# Fitting a nanobody to the helical face of a DUF721 protein

Helices that mix oily and polar side chains pose a chemical problem: a binder must cover the hydrocarbon without stranding charges or hydrogen-bonding groups away from water. Our target, a DUF721 domain-containing protein from Chitinophagaceae, offers such a surface, with methionines and leucines alongside glutamate, glutamine and arginine.

Target sequence: MNSEMNMGEAMQAFLNKSKLKKGIQAQQLTEVWENMMGKTVARYTEKLQLVNHTLFISTHVAPLRHELMYQRETIMQRVNEILGADTVKEVVIR

Starting nanobody: QVQLQESGGGLVQAGGSLRLSCAASGSEIIIIYMGWYRQAPGKQREFVAISRFLKVDYAGSVKGRFTISRDNAKNTVYLQMNSLEPEDTAVYYCNVKLQPGRYWGQGTQVTVSA

Backbone model:
């Protein structure tokens, strides 16, 4: 064990840091969503992801999905108010 | 199985204010939208206000005087009615769209005296 960190250890540390950063961002998004919509709606939100300024939201509950589609622009505005301007540029409901 | 509990109606003089509330209860309910309708004697039930998740809308006759709000944690909608006029006299009904289905309250009387 004569080097401070071998290549495998350095690669694993980088991967863990990237996963931690993504986990923090995902947790912030989840908290924002729950505060906006309440715990029950958040529970029925199957996917909530932000990828390249696109917010993906999915749910198995058809009436909820249709209502979210109707409110896409408002969702974008509210998330950007909380997480920062230009965080979301498009909302996709599935 | 969903229950709606309305409250806040009553008698008030013109220019006064009332606040209606409607709480929806039941297990694992998802409230899509909540709103208020009203029916005056001899008239058809008419739209007053609706609260979707993030947007609200009002009938033109109440805009600027009534404010709808909703507490998603309590599954409760409120209607703050200011500057009441005798023409606002009606039975006010809570209406909610849930999964599953759409439900009406029993109604609460609002009477505005001149």

All structures and binding effects here are computed, and only experiments could confirm them. Numbering is sequential along each chain, not an antibody scheme. Substitutions are always in the nanobody, mostly in its binding loops (CDRs), and the residues they touch are the target's. Each mutant is built on and compared with the incumbent, the best design so far.

## 1. Positions 53 and 54

In CDR2, phenylalanine 53 goes to leucine and leucine 54 to aspartate. The starting design has no reliable pose, so their contacts are unknown. Predicted effect on affinity: detrimental. The mutant cannot be placed either, leaving no contacts to explain why.

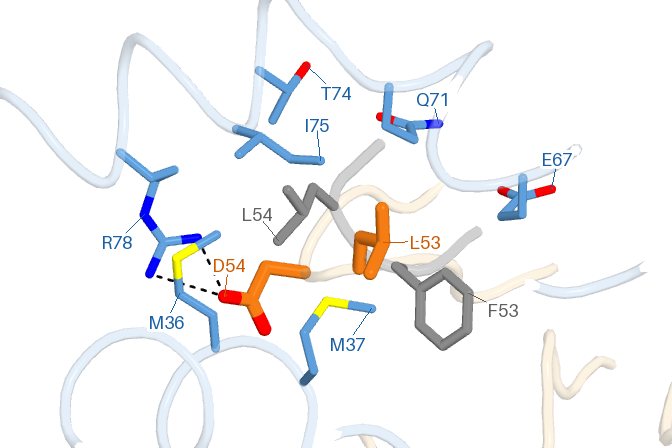
Phenylalanine 53 to leucine and leucine 54 to aspartate near target Met37 and Gln71, with old side chains gray, new ones orange and target residues blue. Only one of the repeated predictions is pictured each time, with dashes for its possible hydrogen bonds; the text counts only contacts that most of the models share.

## 2. Positions 53 and 99

Phenylalanine 53 goes to leucine again, now with glutamine 99 to threonine in CDR3. Our model suggests that the pair enhances recognition, making this the incumbent. A pose emerges: Leu53 rests against Met37 and Glu67, while Thr99 grazes Val61 and Pro63. Leucine suits a methionine neighbor, though either substitution could be responsible.

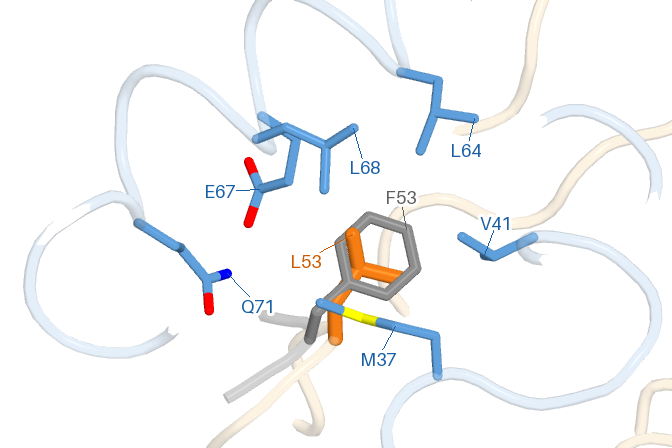
Phenylalanine 53 to leucine near target Met37, Glu67 and Leu68.

## 3. Positions 52 and 53

Arginine 52 to tyrosine replaces a salt bridge partner of Glu67, and leucine 53 to alanine shortens the side chain against Met37. The model says the interface weakens greatly. No dependable pose remains, plausibly because charge pairing and oily contact disappear together.

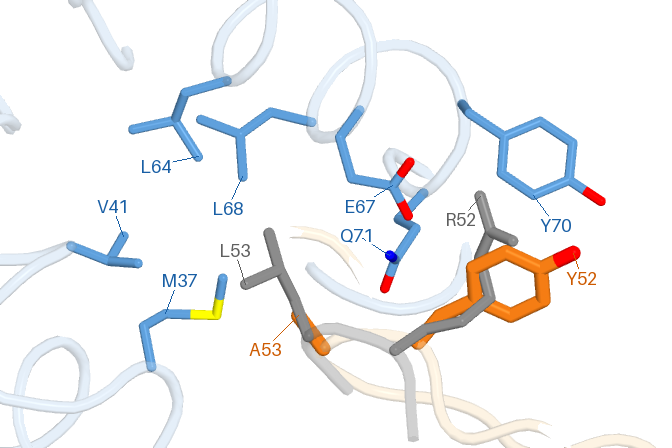
Leucine 53 to alanine and arginine 52 to tyrosine near target Met37 and Glu67.

## 4. Positions 30, 32, 53 and 54

In CDR1, isoleucine 30 (on Thr40, Tyr44 and Val61) goes to tyrosine and isoleucine 32 (on Pro63, Leu64 and Glu67) to glutamate. Leucine 53 (on Met37) goes to lysine and leucine 54 (on Met36, Met37 and Ile75) to glutamine. This mutant is expected to bind far more weakly. Its placement is uncertain, and polar groups probably cover these oily patches poorly.

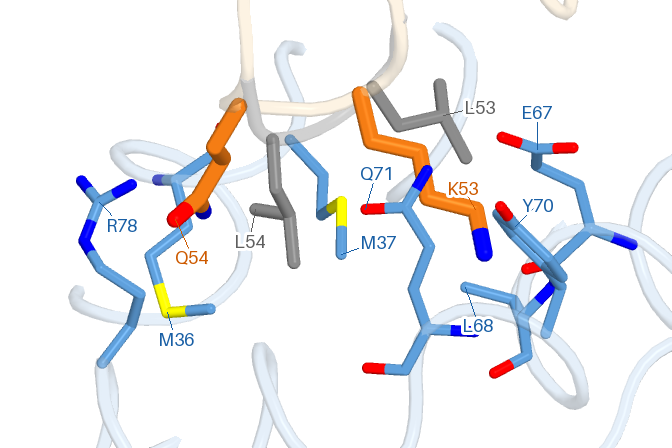
Leucine 54 to glutamine and leucine 53 to lysine, laid onto the incumbent's pose near target Met36, Met37 and Glu67.

## 5. Positions 29, 52, 53 and 54

Isoleucine 29, which brushes Thr40, goes to serine. Along the stretch facing Glu67 and the methionines, arginine 52 goes to lysine, leucine 53 to valine and leucine 54 to tryptophan. All told, predicted binding is much weaker. No convincing pose survives, suggesting that preserving charge and oiliness is insufficient when shapes change.

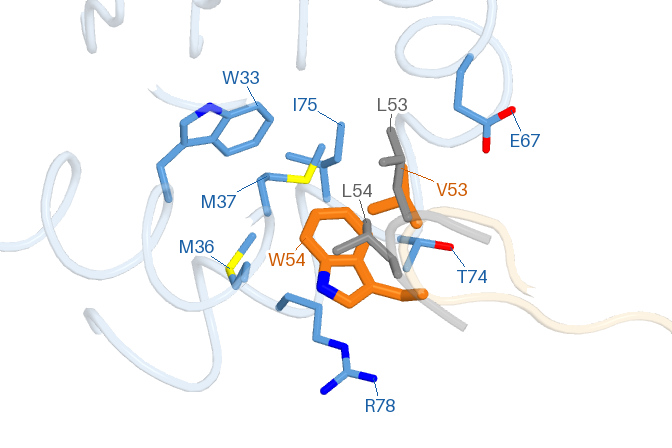
Leucine 54 to tryptophan and leucine 53 to valine near target Met36, Met37 and Ile75.

## 6. Positions 52, 53 and 54

The same stretch takes arginine 52 to aspartate, leucine 53 to isoleucine and leucine 54 to glycine. Following these substitutions, the nanobody is expected to bind far less tightly. It has no settled pose. Aspartate may repel Glu67, and glycine offers the methionines no side chain.

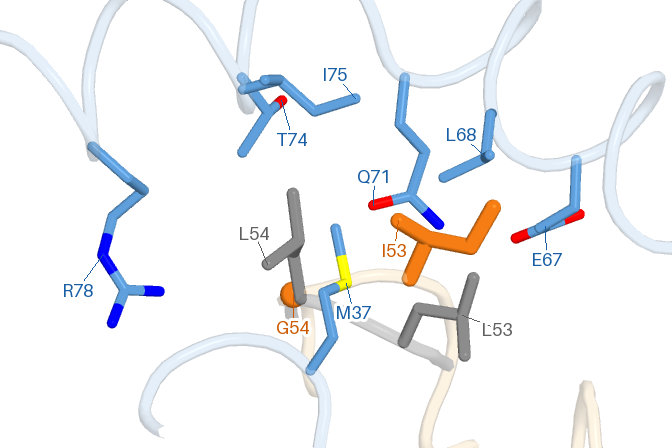
Leucine 53 to isoleucine and leucine 54 to glycine, laid onto the incumbent's pose near target Met37, Leu68 and Ile75.

## 7. Positions 32, 33 and 57

Isoleucine 32, on Pro63, Leu64 and Glu67, goes to leucine. Tyrosine 33 to arginine and aspartate 57 to glutamate replace residues without steady contacts. Computed effect on affinity: beneficial, giving a new incumbent. Leu32 holds Pro63 and Leu64, Arg33 forms a salt bridge with Glu67, and Glu57 skims Tyr70. The nanobody's Leu53 also reaches Leu68. Charge pairing and snugger packing may both contribute.

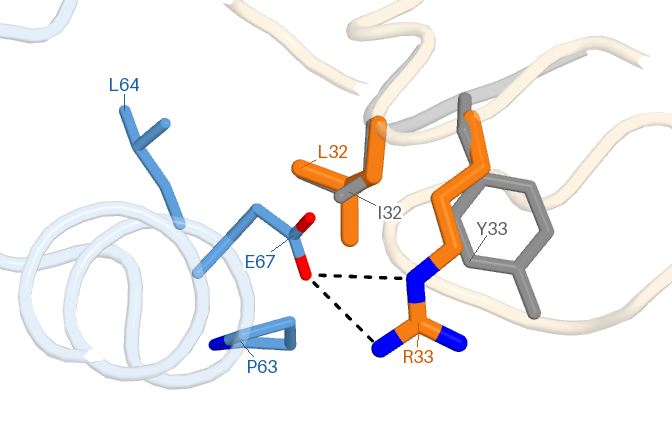
Isoleucine 32 to leucine and tyrosine 33 to arginine near target Pro63, Leu64 and Glu67.

## 8. Positions 29, 30 and 54

Isoleucine 29 (grazing Thr40) goes to asparagine, isoleucine 30 (on Tyr44 and Val61) to tyrosine, and leucine 54 (on the methionines, Thr74 and Ile75) to serine. Our model suggests that this severely hinders recognition. The pose becomes unreliable. As in mutant 4, tyrosine at 30 accompanies a polar residue at 54, and either could be at fault.

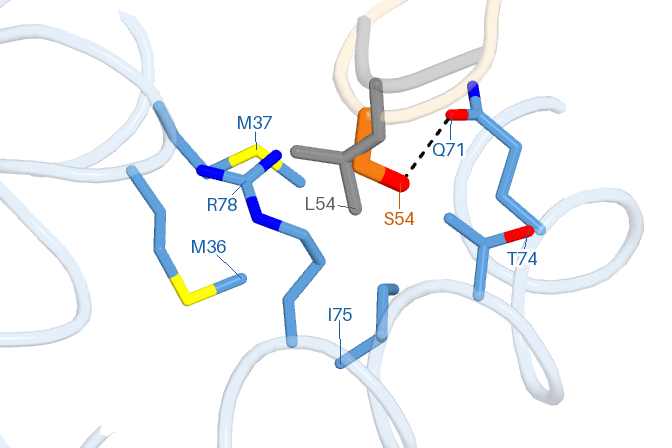
Leucine 54 to serine near target Met36, Met37 and Ile75.

## 9. Positions 30, 52 and 54

Isoleucine 30 (on Tyr44 and Val61) goes to leucine, arginine 52 (paired with Glu67) to valine, and leucine 54 (on the methionines) to phenylalanine. The model says the interface is about as strong, so the incumbent stays. Leu30 reaches Val41 and Leu64, Val52 lies against Glu67, and Phe54 retains the methionines. New packing may offset the lost salt bridge.

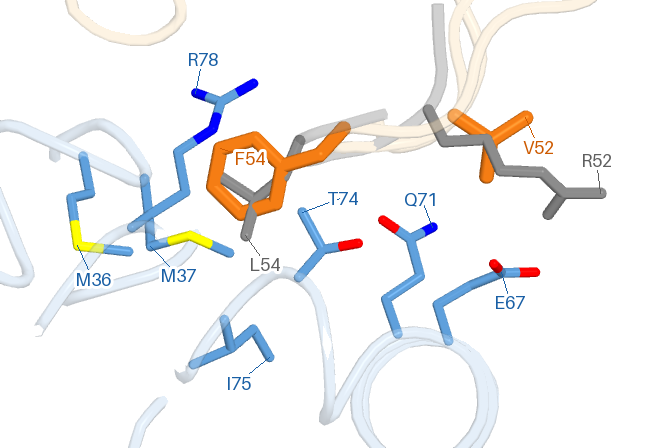
Leucine 54 to phenylalanine and arginine 52 to valine near target Met36, Met37 and Glu67.

## 10. Positions 32, 33, 53 and 99

Leucine 32 (on Pro63 and Leu64) goes to isoleucine, arginine 33 (paired with Glu67) to lysine, leucine 53 (on Met37, Glu67 and Leu68) to phenylalanine, and threonine 99 (on Val61 and Pro63) to valine. Binding is expected to be much weaker. Ile32 loses Pro63, Lys33 has no steady partner, and Val99 keeps threonine's contacts. Phe53 adds Val41 and Leu64, but its ring may be an awkward fit.

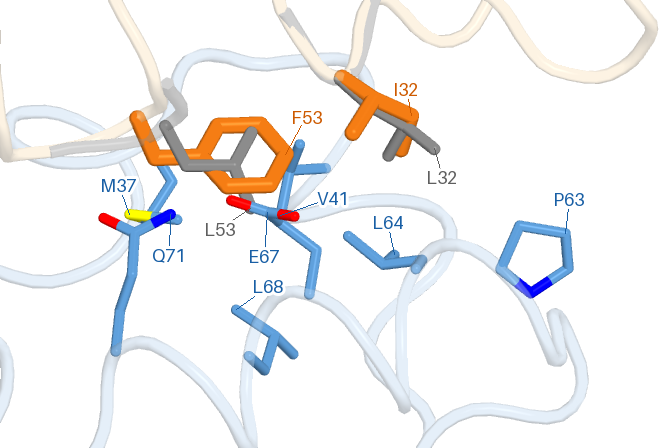
Leucine 53 to phenylalanine and leucine 32 to isoleucine near target Val41, Pro63 and Leu64.

## 11. Positions 29, 55, 100 and 102

Isoleucine 29 (brushing Thr40) goes to serine and lysine 55 (on Gln71 and Thr74) to glycine. Proline 100 to aspartate and arginine 102 to asparagine change residues without steady contacts. All told, modelled binding is stronger, and this mutant takes over. Gly55 just reaches Arg78, the other newcomers touch nothing consistently, and the nanobody's Glu28 loses a salt bridge to Arg43. These contacts do not explain the gain.

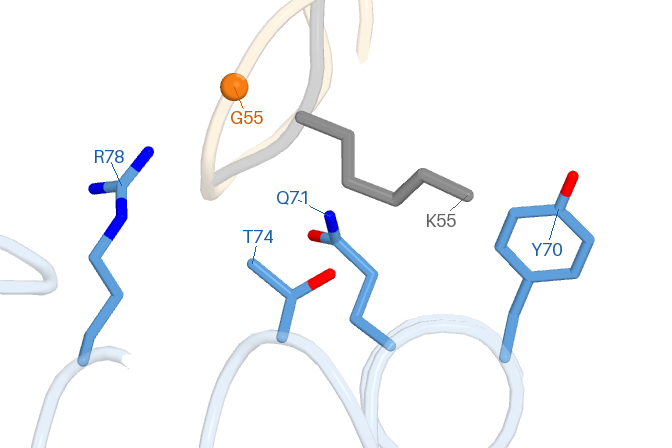
Lysine 55 to glycine near target Gln71, Thr74 and Arg78.

## 12. Positions 28 and 97

Glutamate 28 goes to aspartate and lysine 97 to serine; neither currently has a lasting contact. Following this pair, the nanobody is predicted to bind more tightly and becomes the incumbent. Neither replacement engages the target, but the nanobody's Arg33 packs more against Glu67, so the effect may be indirect.

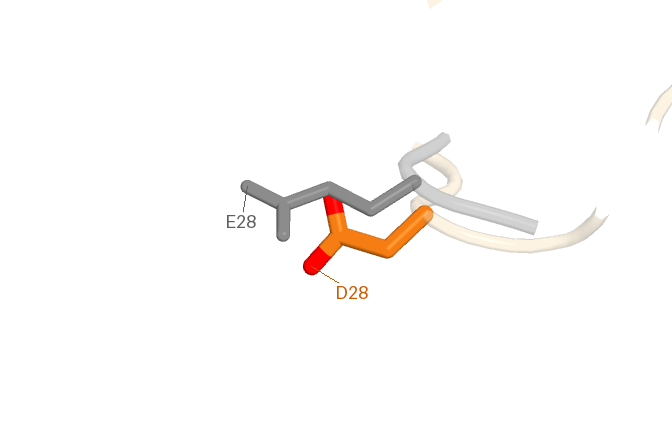
Glutamate 28 to aspartate, with no target residue close enough to draw.

## 13. Positions 33, 54 and 55

Arginine 33 (paired with Glu67) goes to lysine, leucine 54 (on the methionines, Thr74 and Ile75) to valine, and glycine 55 (without steady contacts) to asparagine. Expected effect on affinity: beneficial, so all three are carried forward. Lys33 only grazes Glu67. Val54 keeps the methionines and makes backbone hydrogen bonds to Gln71 and Arg78, while Asn55 hydrogen bonds to Gln71 and Thr74. This polar network may outweigh the lost salt bridge.

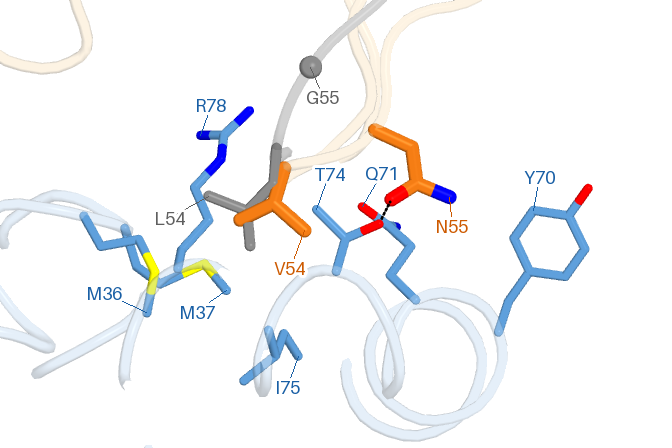
Leucine 54 to valine and glycine 55 to asparagine near target Gln71, Thr74 and Arg78.

## 14. Positions 53, 54 and 55

Leucine 53 (on Met37, Glu67 and Leu68) goes to arginine, valine 54 (on the methionines) to alanine, and asparagine 55 (bonded to Gln71 and Thr74) to arginine. Our model suggests that recognition suffers badly. Arg53 hydrogen bonds to the Met37 backbone but leaves Leu68, Ala54 loses Met37, and Arg55 lacks asparagine's hydrogen bonds. Putting a charge into oily surroundings probably adds to the cost.

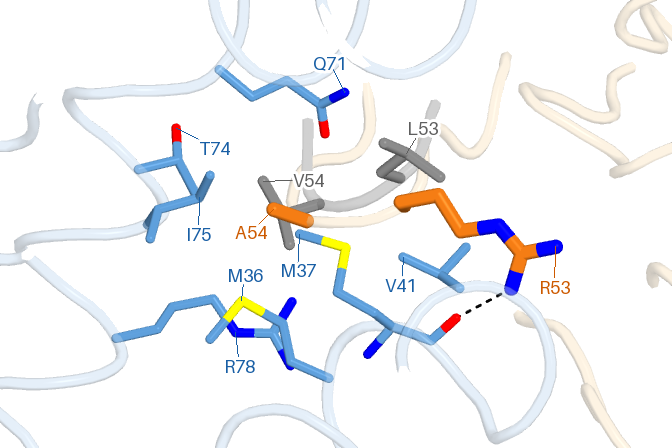
Valine 54 to alanine and leucine 53 to arginine near target Met36, Met37 and Val41.

## 15. Positions 52 and 53

Arginine 52 (paired with Glu67, against Tyr70 and Gln71) goes to asparagine, and leucine 53 (on Met37, Glu67 and Leu68) to isoleucine. The model says the interface weakens sharply. Asn52 hardly reaches Glu67 or Gln71. Ile53 keeps leucine's packing partners, but it and the neighboring Val54 lose their backbone bonds to Gln71. Branching beside the backbone may shift the loop, compounding the lost salt bridge.

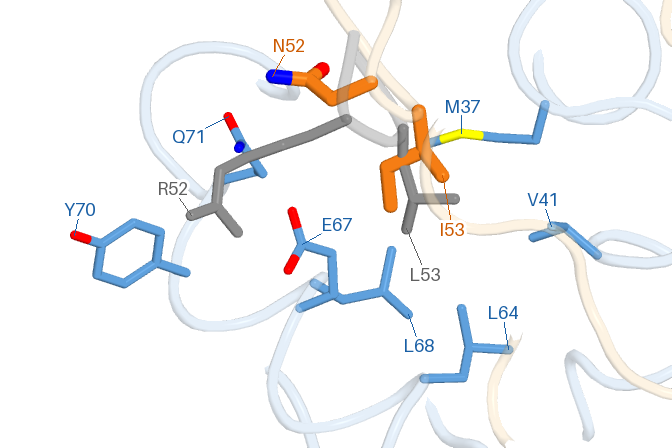
Leucine 53 to isoleucine and arginine 52 to asparagine near target Glu67, Tyr70 and Gln71.

## 16. Positions 28, 32 and 52

Aspartate 28 (skimming Thr40) goes to glutamate, leucine 32 (on Pro63, Leu64 and Glu67) to methionine, and arginine 52 (paired with Glu67) to leucine. This mutant is predicted to bind more weakly than the incumbent. Glu28 gains a salt bridge to Arg43, but Met32 loses Leu64, and Leu52 keeps only Tyr70 and Gln71. Losing the pairing with Glu67 may matter more than in mutant 9, which still had arginine at 33.

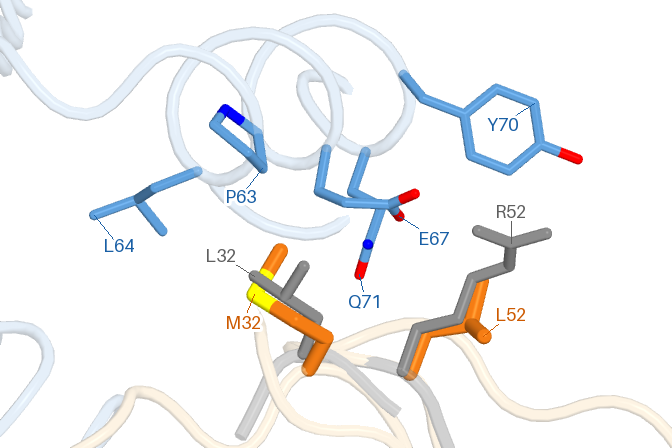
Leucine 32 to methionine and arginine 52 to leucine near target Leu64, Glu67 and Tyr70.

## 17. Positions 54 and 55

Valine 54 to leucine and asparagine 55 to glycine restore earlier residues where the loop bonds to Gln71, Thr74 and Arg78. All told, computed binding is weaker. Leu54 reaches Ile75 but loses the backbone bond to Arg78, and Gly55 makes no hydrogen bonds. Because the nanobody's Lys33 stays, this isolates the value of Val54 and Asn55 as a pair.

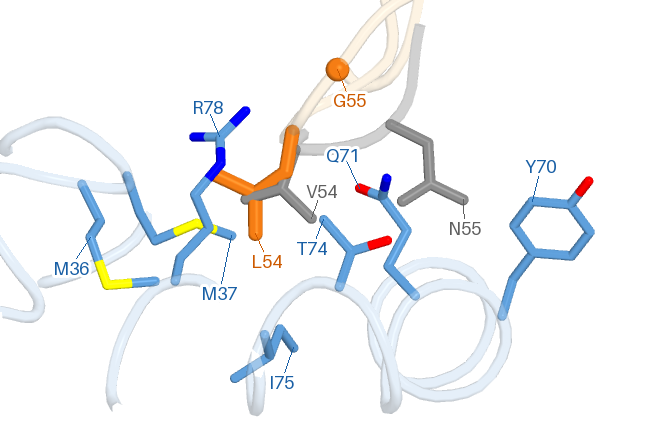
Valine 54 to leucine and asparagine 55 to glycine near target Gln71, Thr74 and Arg78.

## 18. Positions 32, 33, 53 and 57

Leucine 32 (on Pro63 and Leu64) goes to serine, lysine 33 (grazing Glu67) to glutamine, leucine 53 (on Met37 and Leu68) to isoleucine, and glutamate 57 (grazing Tyr70) to tyrosine. Following these substitutions, predicted binding is far less tight. No trustworthy pose forms, perhaps because serine uncovers an oily patch while isoleucine disturbs CDR2.

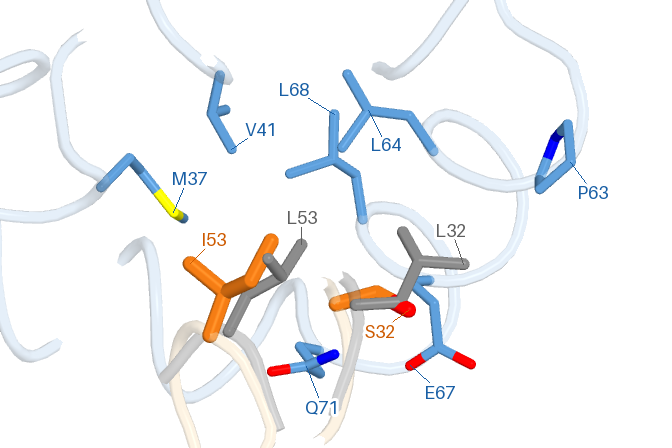
Leucine 53 to isoleucine and leucine 32 to serine, laid onto the incumbent's pose near target Met37, Pro63 and Leu64.

## 19. Positions 30, 33, 53 and 55

Isoleucine 30 (on Tyr44, Val61 and Leu64) goes to leucine, lysine 33 (grazing Glu67) to arginine, leucine 53 (on Met37 and Leu68) to phenylalanine, and asparagine 55 (bonded to Gln71 and Thr74) to arginine. Predicted effect on affinity: detrimental. Leu30 trades Val61 for Val41, Arg33 pairs with Glu67, and Arg55 lacks the hydrogen bond to Thr74. Phe53 reaches Leu64 as the nanobody's Leu32 loses it, hinting that the ring crowds its neighbors.

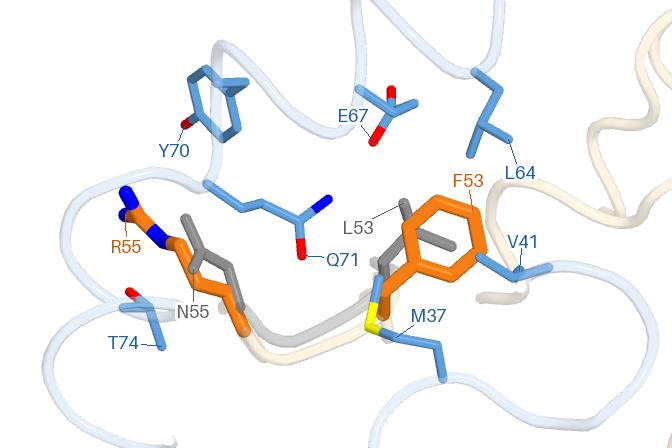
Leucine 53 to phenylalanine and asparagine 55 to arginine near target Leu64, Gln71 and Thr74.

## What this target wants

The best design is mutant 13, which includes the substitutions carried forward from mutants 2, 7, 11 and 12. It is predicted to bind far better than the start, with a confidently modelled interface.

Final nanobody: QVQLQESGGGLVQAGGSLRLSCAASGSDSIILKMGWYRQAPGKQREFVAISRLVNVEYAGSVKGRFTISRDNAKNTVYLQMNSLEPEDTAVYYCNVSLTDGNYWGQGTQVTVSA

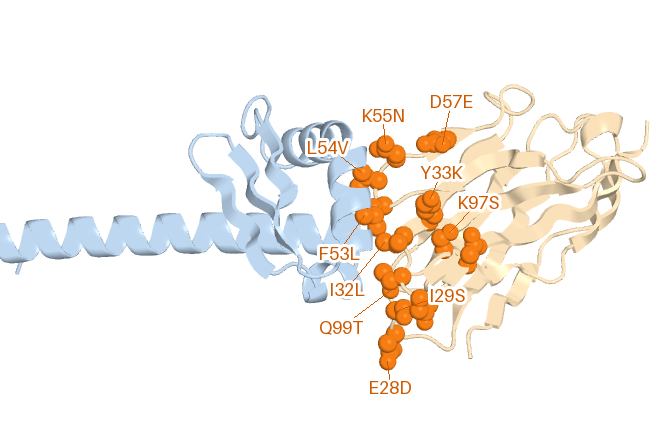
The final complex, with the target pale blue, the nanobody pale orange and side chains that differ from the start as orange spheres.

The predictions favor medium-sized aliphatic side chains on the oily patches: nanobody Ile30 against target Tyr44 and Val61, Leu32 against Pro63 and Leu64, and Leu53 against Met37 and Leu68. Every mutant replacing Leu53 fares worse, though always alongside other substitutions.

For the polar surface, they favor nanobody Arg52 paired with target Glu67, although valine is tolerated in one combination. They also favor Val54 with Asn55, covering the target's methionines while hydrogen bonding to Gln71, Thr74 and Arg78. At the rim, nanobody Thr99 rests on Pro63 and framework Asn72 on Gly38.

The modelled results argue against polar or tiny side chains at nanobody positions 32 and 54, tyrosine at 30, and rings, charges or branching beside the backbone at 53. An added salt bridge or broader contact does not reliably help when the packing and hydrogen bonds around CDR2 are disturbed.